A minibinder against a pyrroline-5-carboxylate reductase dimerisation domain-containing protein

The covered surface of this target, a pyrroline-5-carboxylate reductase dimerisation domain-containing protein, consists of an exposed strand edge and the helices on either side of it. The binder, 63 residues long, pairs its third strand with that edge and lays its first helix against a largely nonpolar helical face. All structures and outcomes here are computed, and none comes from an experiment.

Target sequence: MCDYMQTVMHLGEAATVNDGELIADLFGAVGKVWKMDEKLSDAAGAVGGAGTAFAYIAIEAMADGGVVAGLPREICLSLASQAFYGAAAMVMKTGKHPGQLKDQVASPGGITIAGIHELEKGALRASMMDTVVAATKRSHEMGQ

Starting binder: MTKKEMKKLLDYVYDELKKRLPDVKGIEISLEFKDGAYIIDIKALSKDREVDIKLEVFGYIEN

Structure prediction before any mutation:
Amino acid sequence: MCDYMQTVMHLGEAATVNDGELIADLFGAVGKVWKMDEKLSDAAGAVGGAGTAFAYIAIEAMADGGVVAGLPREICLSLASQAFYGAAAMVMKTGKHPGQLKDQVASPGGITIAGIHELEKGALRASMMDTVVAATKRSHEMGQ
Amino acid sequence: MTKKEMKKLLDYVYDELKKRLPDVKGIEISLEFKDGAYIIDIKALSKDREVDIKLEVFGYIEN
Repeated sequence: MCDYMQTVMHLGEAATVNDGELIADLFGAVGKVWKMDEKLSDAAGAVGGAGTAFAYIAIEAMADGGVVAGLPREICLSLASQAFYGAAAMVMKTGKHPGQLKDQVASPGGITIAGIHELEKGALRASMMDTVVAATKRSHEMGQ
Repeated sequence: MTKKEMKKLLDYVYDELKKRLPDVKGIEISLEFKDGAYIIDIKALSKDREVDIKLEVFGYIEN
């Protein structure tokens, strides 16, 4: 239950610390609560909100890769979904840096590091950063 | 979390605000689902001040 949701909270000028603590306590029952300046709302929404759509696209793409490799699509979707779910759970539950967890999966000369190399050639990191930046910019434009 | 479950939580938030704010004149809570998040705007007016708190709630959201 506590890791079910996450909440970002923005206090208006007239709201007190006690007001914020009351709301944070109530929403803390369903997950972590972050207090942050409203100026950061667009970025928070881009990562935590729009980010779910980016994740769906990544799951679909990985499943398509499995189909290319000869697996039935239903199995590919199930396995890809489980891989993303498990990776996210490991980051949240262990508190370890994702890079450390990634290295632990990738044996020397194995299939994982070969796949990671392809991701680097395709500039995955840049794409993930840029999609968040673009979503943040668009959110800012809509709030003007 | 379902929209129904979120509304139930917000009903509880409404009751707690009413209990804790002296001389509450009005409480407005809006709920919208947009771009993968619940967007919640809480405004409560009392004799002394206006409470204005905005929330974005992320995670497993089920209609």

The target's strand runs from M5 to L11. One flanking helix presents D19, L22, I23, L26, F27 and V30, while the other side offers S41, A44, G45, G48 and G49. Each candidate is compared with the reference, the best design so far, beginning with the starting binder. All swaps are in the binder.

1. With L9V in the first helix and E56F in the third strand, predicted affinity falls. The smaller V9 still touches target F27. F56 keeps the backbone pairing with target V8, but its ring cannot make the hydrogen bonds that E56 made to target H10 and S41. Losing these may be the cost, although the two swaps cannot be separated.

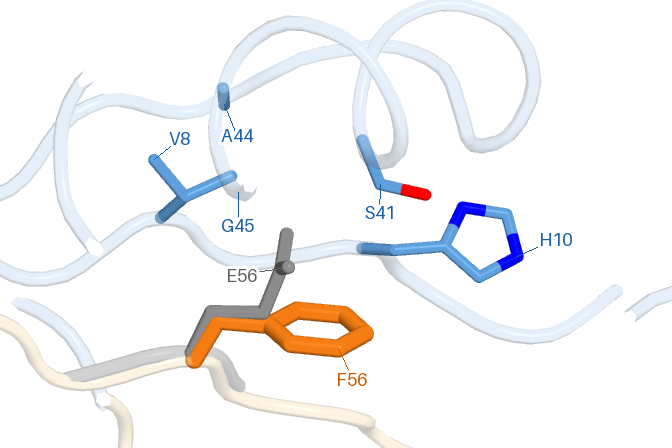
E56F beside target V8, H10 and S41, with the old side chain gray, the new one orange and target residues blue, as in all close-ups. Dashes in these pictures mark polar contacts in a single prediction; the text goes by what most predictions agree on, which may be fewer bonds.

2. The candidate carrying L10Y in the first helix and I40M in the second strand is strongly disfavored by the calculation. L10 only grazed target F27, and Y10 finds no lasting partner. M40 lies against F27 as I40 did, while binder I61 loses target M5. These modest changes do not explain so large a drop.

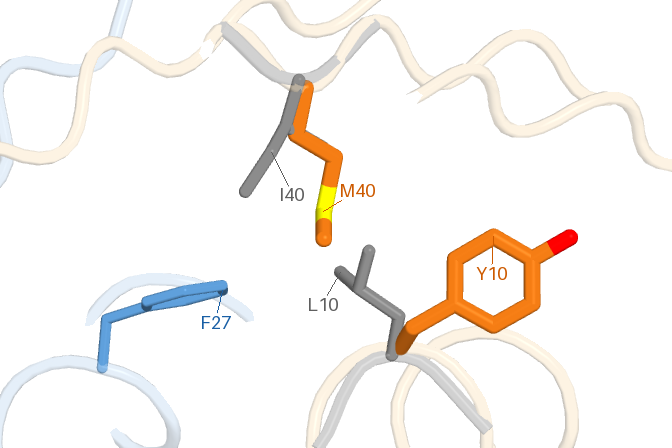
I40M and L10Y, shown with target F27.

3. V51T and L55K, both in the third strand, make predicted affinity fall sharply. The candidate has no reliable modelled placement, so its contacts are unknown. In the reference, V51 touches target D19, and L55 sits among target T7, M9, I23 and F27. Burying a lysine's charge in that mostly nonpolar pocket is a likely problem.

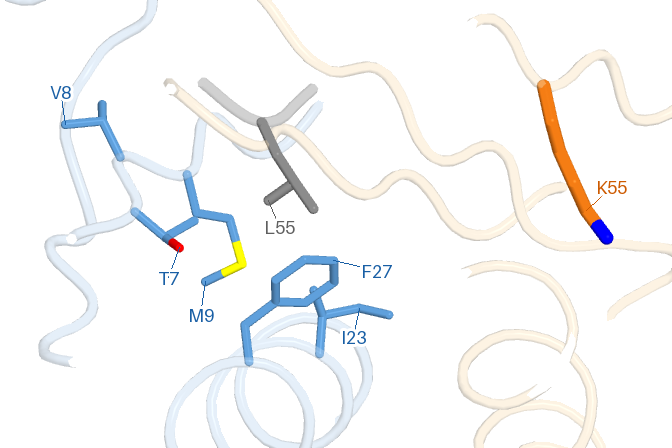
L55K laid onto the reference pose, among target T7, M9, I23 and F27.

4. Predicted affinity falls steeply with the neighboring strand swaps I53K and K54E, and the position of the bound candidate is too uncertain to read. In the reference, I53 rests on target M9, L11 and D19, and K54 pairs with target H10. Lysine at 53 would put a charge against two hydrophobic side chains, though the charge reversal at 54 may also matter.

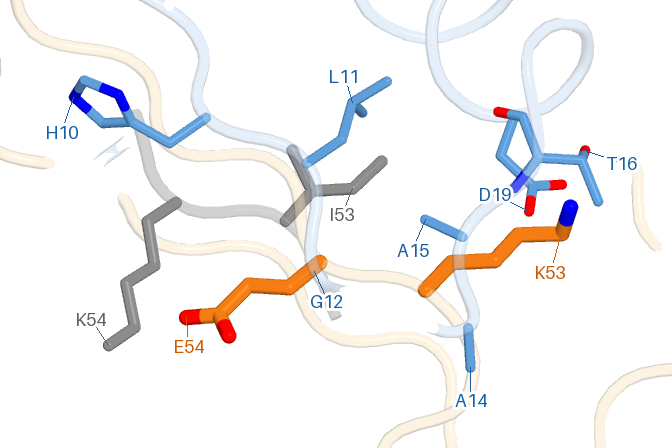
I53K and K54E laid onto the reference pose, near target H10, L11 and D19.

5. R49Q and E56Q, in the third strand, are favored by the calculation, and this candidate becomes the reference. Q49 trades a salt bridge with target D19 for contact with A14. Q56 keeps its hydrogen bond to target H10 and now bonds to the backbone of S41, as an amide can by donating a hydrogen. Binder L10, L17 and L21 also settle onto target F27, I23 and L22, respectively. Neither swap can take sole credit.

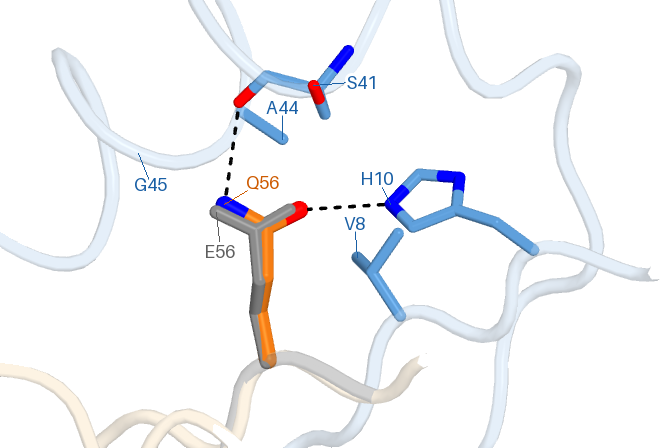
E56Q with target V8, H10 and S41.

6. When I40A is combined with Y60W in the terminal loop, predicted affinity falls. W60 gains packing and a backbone hydrogen bond with target Y4, which Y60 scarcely reached. Alanine at 40, however, is too short to keep hold of target F27. The lost hydrophobic contact plausibly outweighs the gain in the loop.

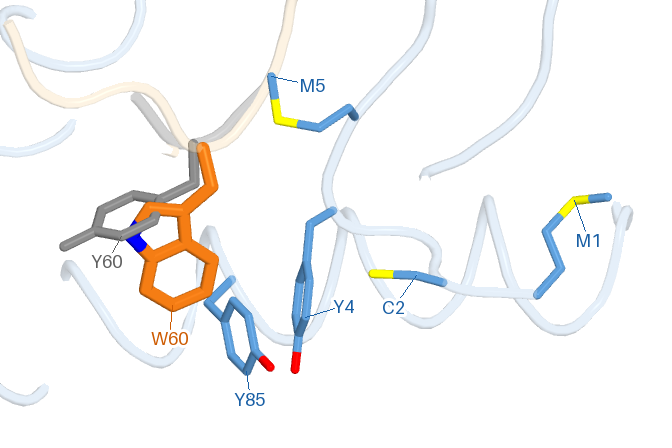
Y60W near target Y4 and M5.

7. The loop swaps Y60M and E62Y leave predicted affinity essentially unchanged, and the reference stays. M60 only brushes target Y4 and M5, like the tyrosine before it, and position 62 has no steady partner in either form. Extra hydrophobic surface seems to offer little where it does not meet the target.

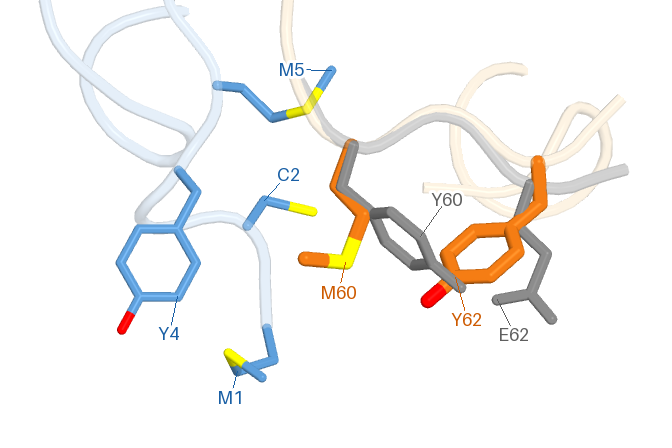
Y60M and E62Y, shown with target M1, C2, Y4 and M5.

8. The calculation disfavors V51I with L55V in the third strand. I51 keeps target A15 but loses A14. V55 reaches only target F27, whereas leucine also reached T7, M9 and I23. Valine is hydrophobic and suits a strand, yet it appears too short to fill this pocket.

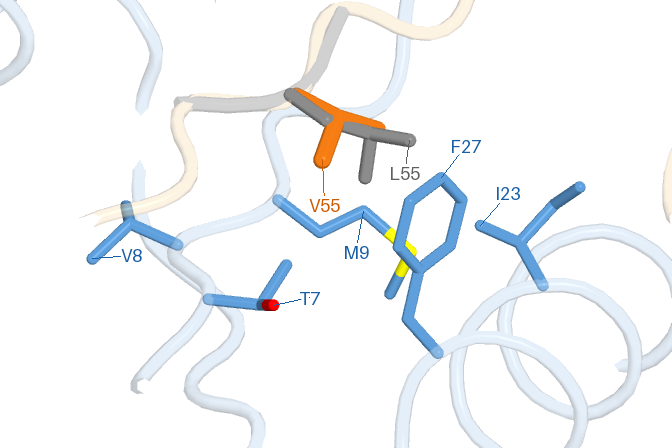
L55V among target T7, M9, I23 and F27.

9. With D52E in the third strand and Y60P in the loop, predicted affinity rises, and both swaps are carried forward. E52 makes the same backbone hydrogen bond to target G12 as D52. P60 rests on target Y4, where the tyrosine made only glancing contact. Proline may also restrain the loop, making it the more evident, though unproven, contributor.

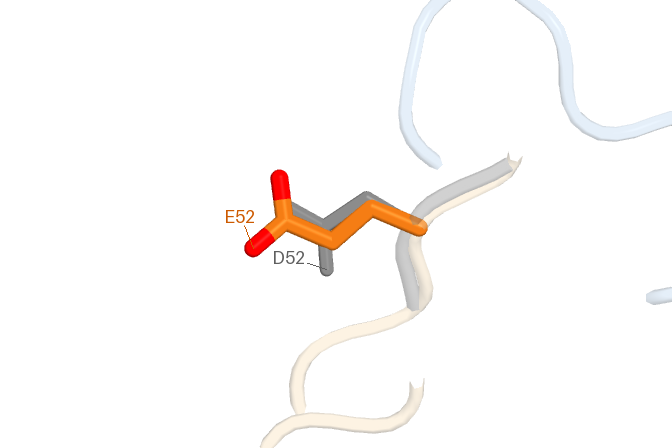
D52E, with no target residue close enough to be drawn.

10. L9A and R20E, both in the first helix, are disfavored by the calculation. In the reference, L9 covers target F27 and V30, and R20 forms a salt bridge with target D25. A9 loses both of those nonpolar contacts. E20 still touches target L22 but replaces the bridge with a like charge near D25. Either change could account for the result.

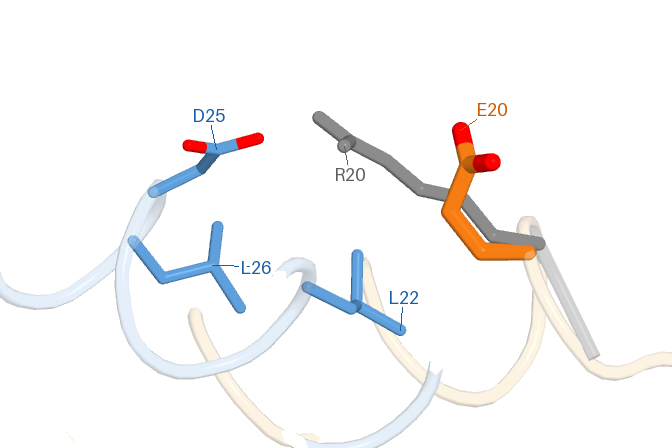
R20E beside target L22, D25 and L26.

11. Predicted affinity rises for L9F in the first helix with V57T in the third strand, giving a new reference. F9 spans target L26 as well as F27 and V30. T57 gives up valine's contact with F27, but keeps target M5 and hydrogen-bonds to T7. Nearby, binder Q56 exchanges its bond to target H10 for one to the S41 side chain. Both swaps suit their surroundings, and their shares of the gain are unknown.

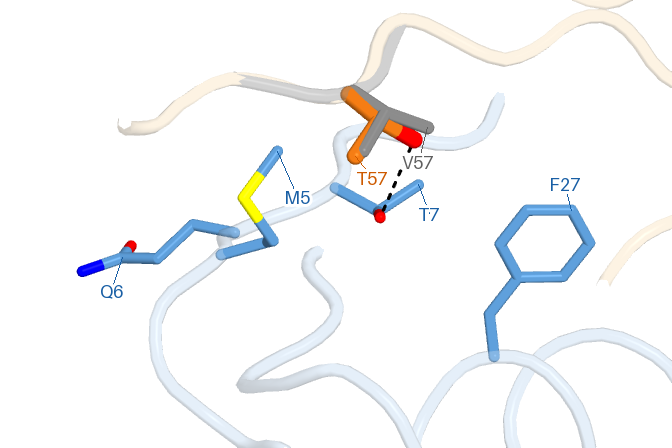
V57T with target M5, T7 and F27.

12. The strand swaps Q49R and I53V produce no clear change in predicted affinity and are not retained. R49 restores the salt bridge to target D19 and bonds to the backbone of A14. V53 loses target A15 and D19 but keeps M9, L11 and I23. The changes may offset each other, or both may matter little.

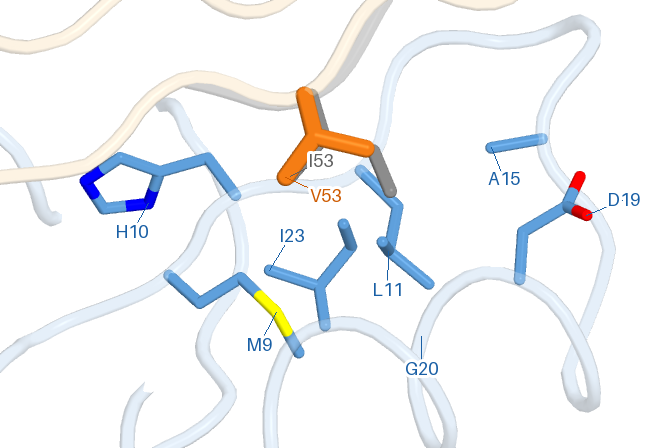
I53V among target M9, L11, A15, D19 and I23.

13. Pairing I53V with K19R in the first helix leaves predicted affinity level, so the reference stands. Neither lysine nor arginine at binder position 19 engages the target steadily. V53 again holds target M9, L11 and I23, which suggests that these hydrophobic contacts are the useful part of isoleucine's reach.

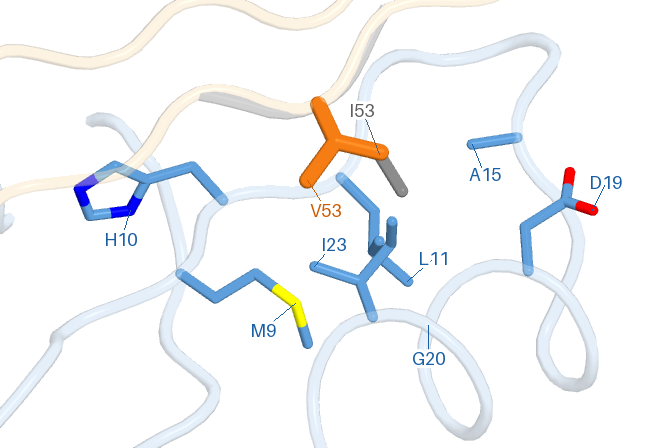
I53V with target M9, L11 and I23.

14. For D35S in a loop and F58I in the third strand, predicted affinity falls markedly. S35 loses the backbone hydrogen bond to target A50. I58 keeps its backbone pairing with target Q6 and most of its packing, but no longer reaches G49. Glycines leave a shallow helical surface that a flat ring probably covers better than a branched chain. Binder K54 also loses a salt bridge to target E38, so the cause may be distributed.

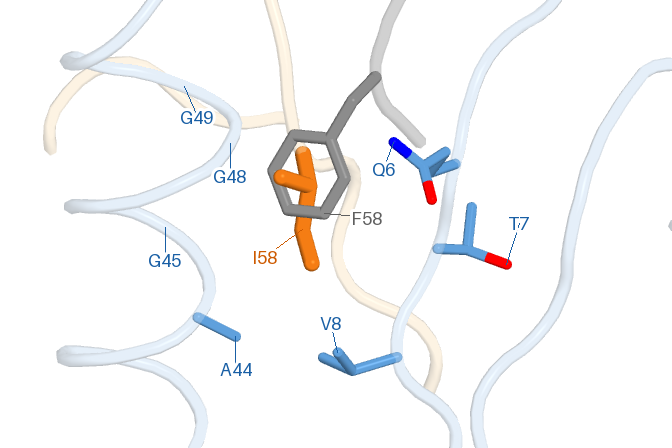
F58I facing target V8, A44, G45, G48 and G49.

15. The calculation strongly disfavors R20I in the first helix together with Q56L in the third strand. I20 keeps target L22 but cannot form the salt bridge to D25. L56 keeps its backbone pairing and lies against target V8 and S41, but both hydrogen bonds to S41 disappear. Nonpolar contact seems a poor substitute at one or both sites.

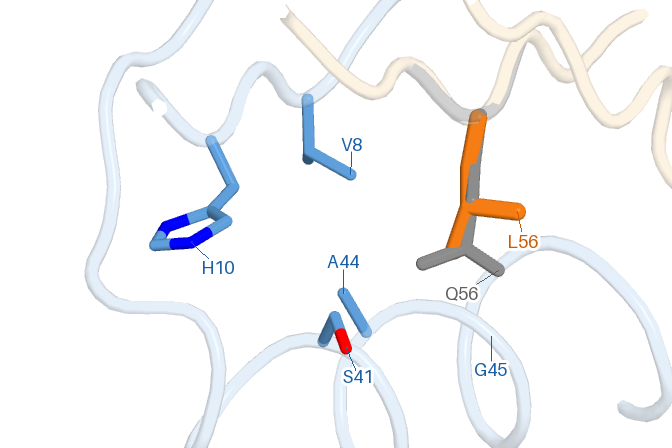
Q56L beside target V8, H10 and S41.

16. E50I and I53V, in the third strand, are neutral in the calculation and are not carried forward. Position 50 only skims target A14, whether charged or hydrophobic. V53 retains target M9, L11 and I23. Its tolerance alongside three different partner swaps argues that valine is sufficient here.

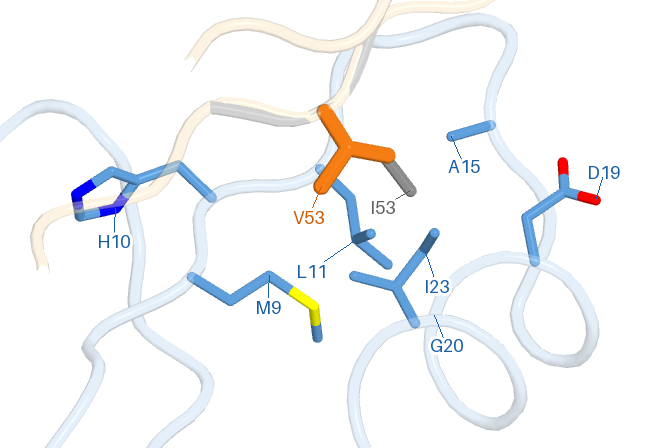
I53V near target M9, L11, A15 and I23.

17. With E16I in the first helix and I42F in the second strand, predicted affinity falls. I16 touches target L26 as glutamate did, and F42 engages target I23 and F27 more fully than I42. However, binder Y12, V13 and L17 lose target L26, F27 and I23, respectively. The added bulk may be crowding the binder's helix away from this face.

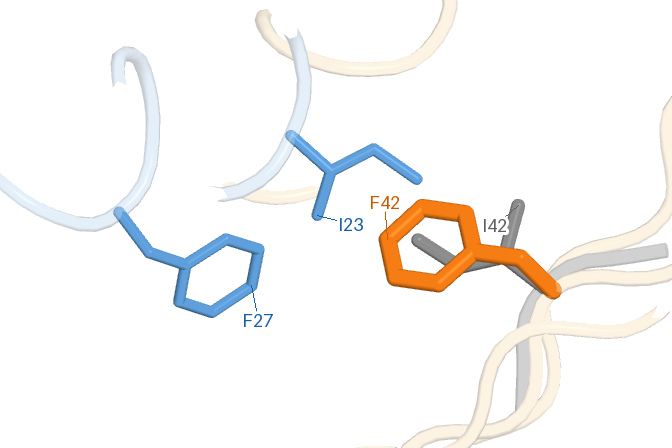
I42F with target I23 and F27.

18. K19R in the first helix and E52D in the third strand leave predicted affinity about where it was, and the reference is kept. R19 has no stable target contact, and D52 preserves the backbone bond to target G12. The apparent indifference at position 52 suggests that P60 supplied the gain in candidate 9.

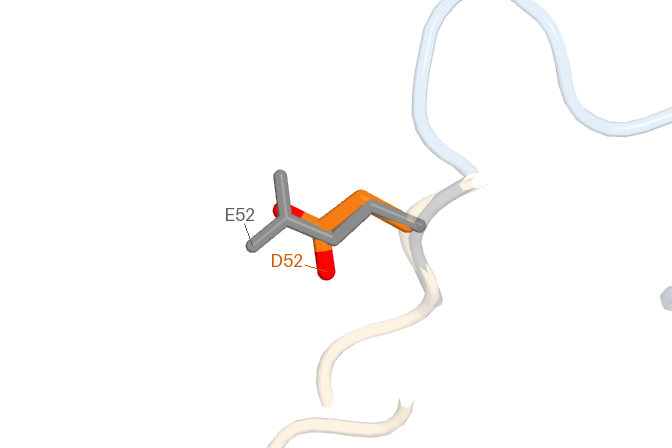
E52D, with no target residue near enough to appear.

The best design overall is candidate 11, which carries L9F, R49Q, D52E, E56Q, V57T and Y60P. Its predicted affinity is far above that of the starting binder, and its interface is modelled with confidence.

Final binder: MTKKEMKKFLDYVYDELKKRLPDVKGIEISLEFKDGAYIIDIKALSKDQEVEIKLQTFGPIEN

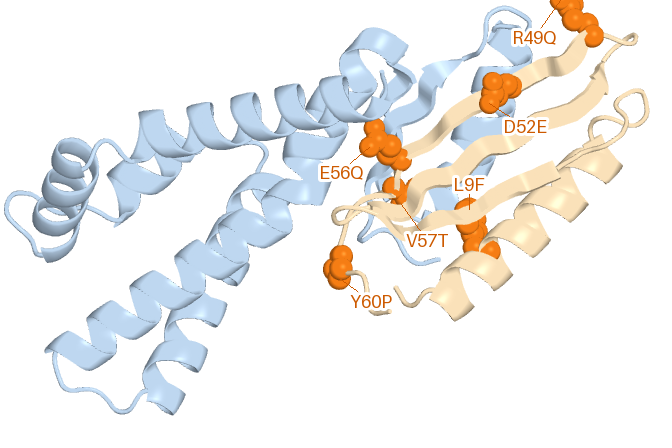
The final complex, with the target pale blue, the binder pale orange and side chains that differ from the start as orange spheres.

The predictions favor a binder that pairs its backbone with the target's strand edge, through binder positions 52, 54, 56 and 58, and covers the hydrophobic face around target F27. On that face they favor leucine at binder 55, isoleucine or valine at 53, isoleucine at 40 and a large nonpolar side chain such as phenylalanine at 9. Phenylalanine at 58 suits the target's glycine-rich helix, and proline at 60 suits target Y4.

The favored polar residues each have a specific partner: binder Q56 with target S41, T57 with T7, and R20 with D25. Binder positions 19, 50 and 62 appear permissive. Since the swaps came in pairs, these assignments remain inferences. The calculations argue against lysine at 53 or 55, smaller side chains at 9, 40 or 55, nonpolar replacements at 20 or 56, and bulk at 42 that may disturb the helix's packing.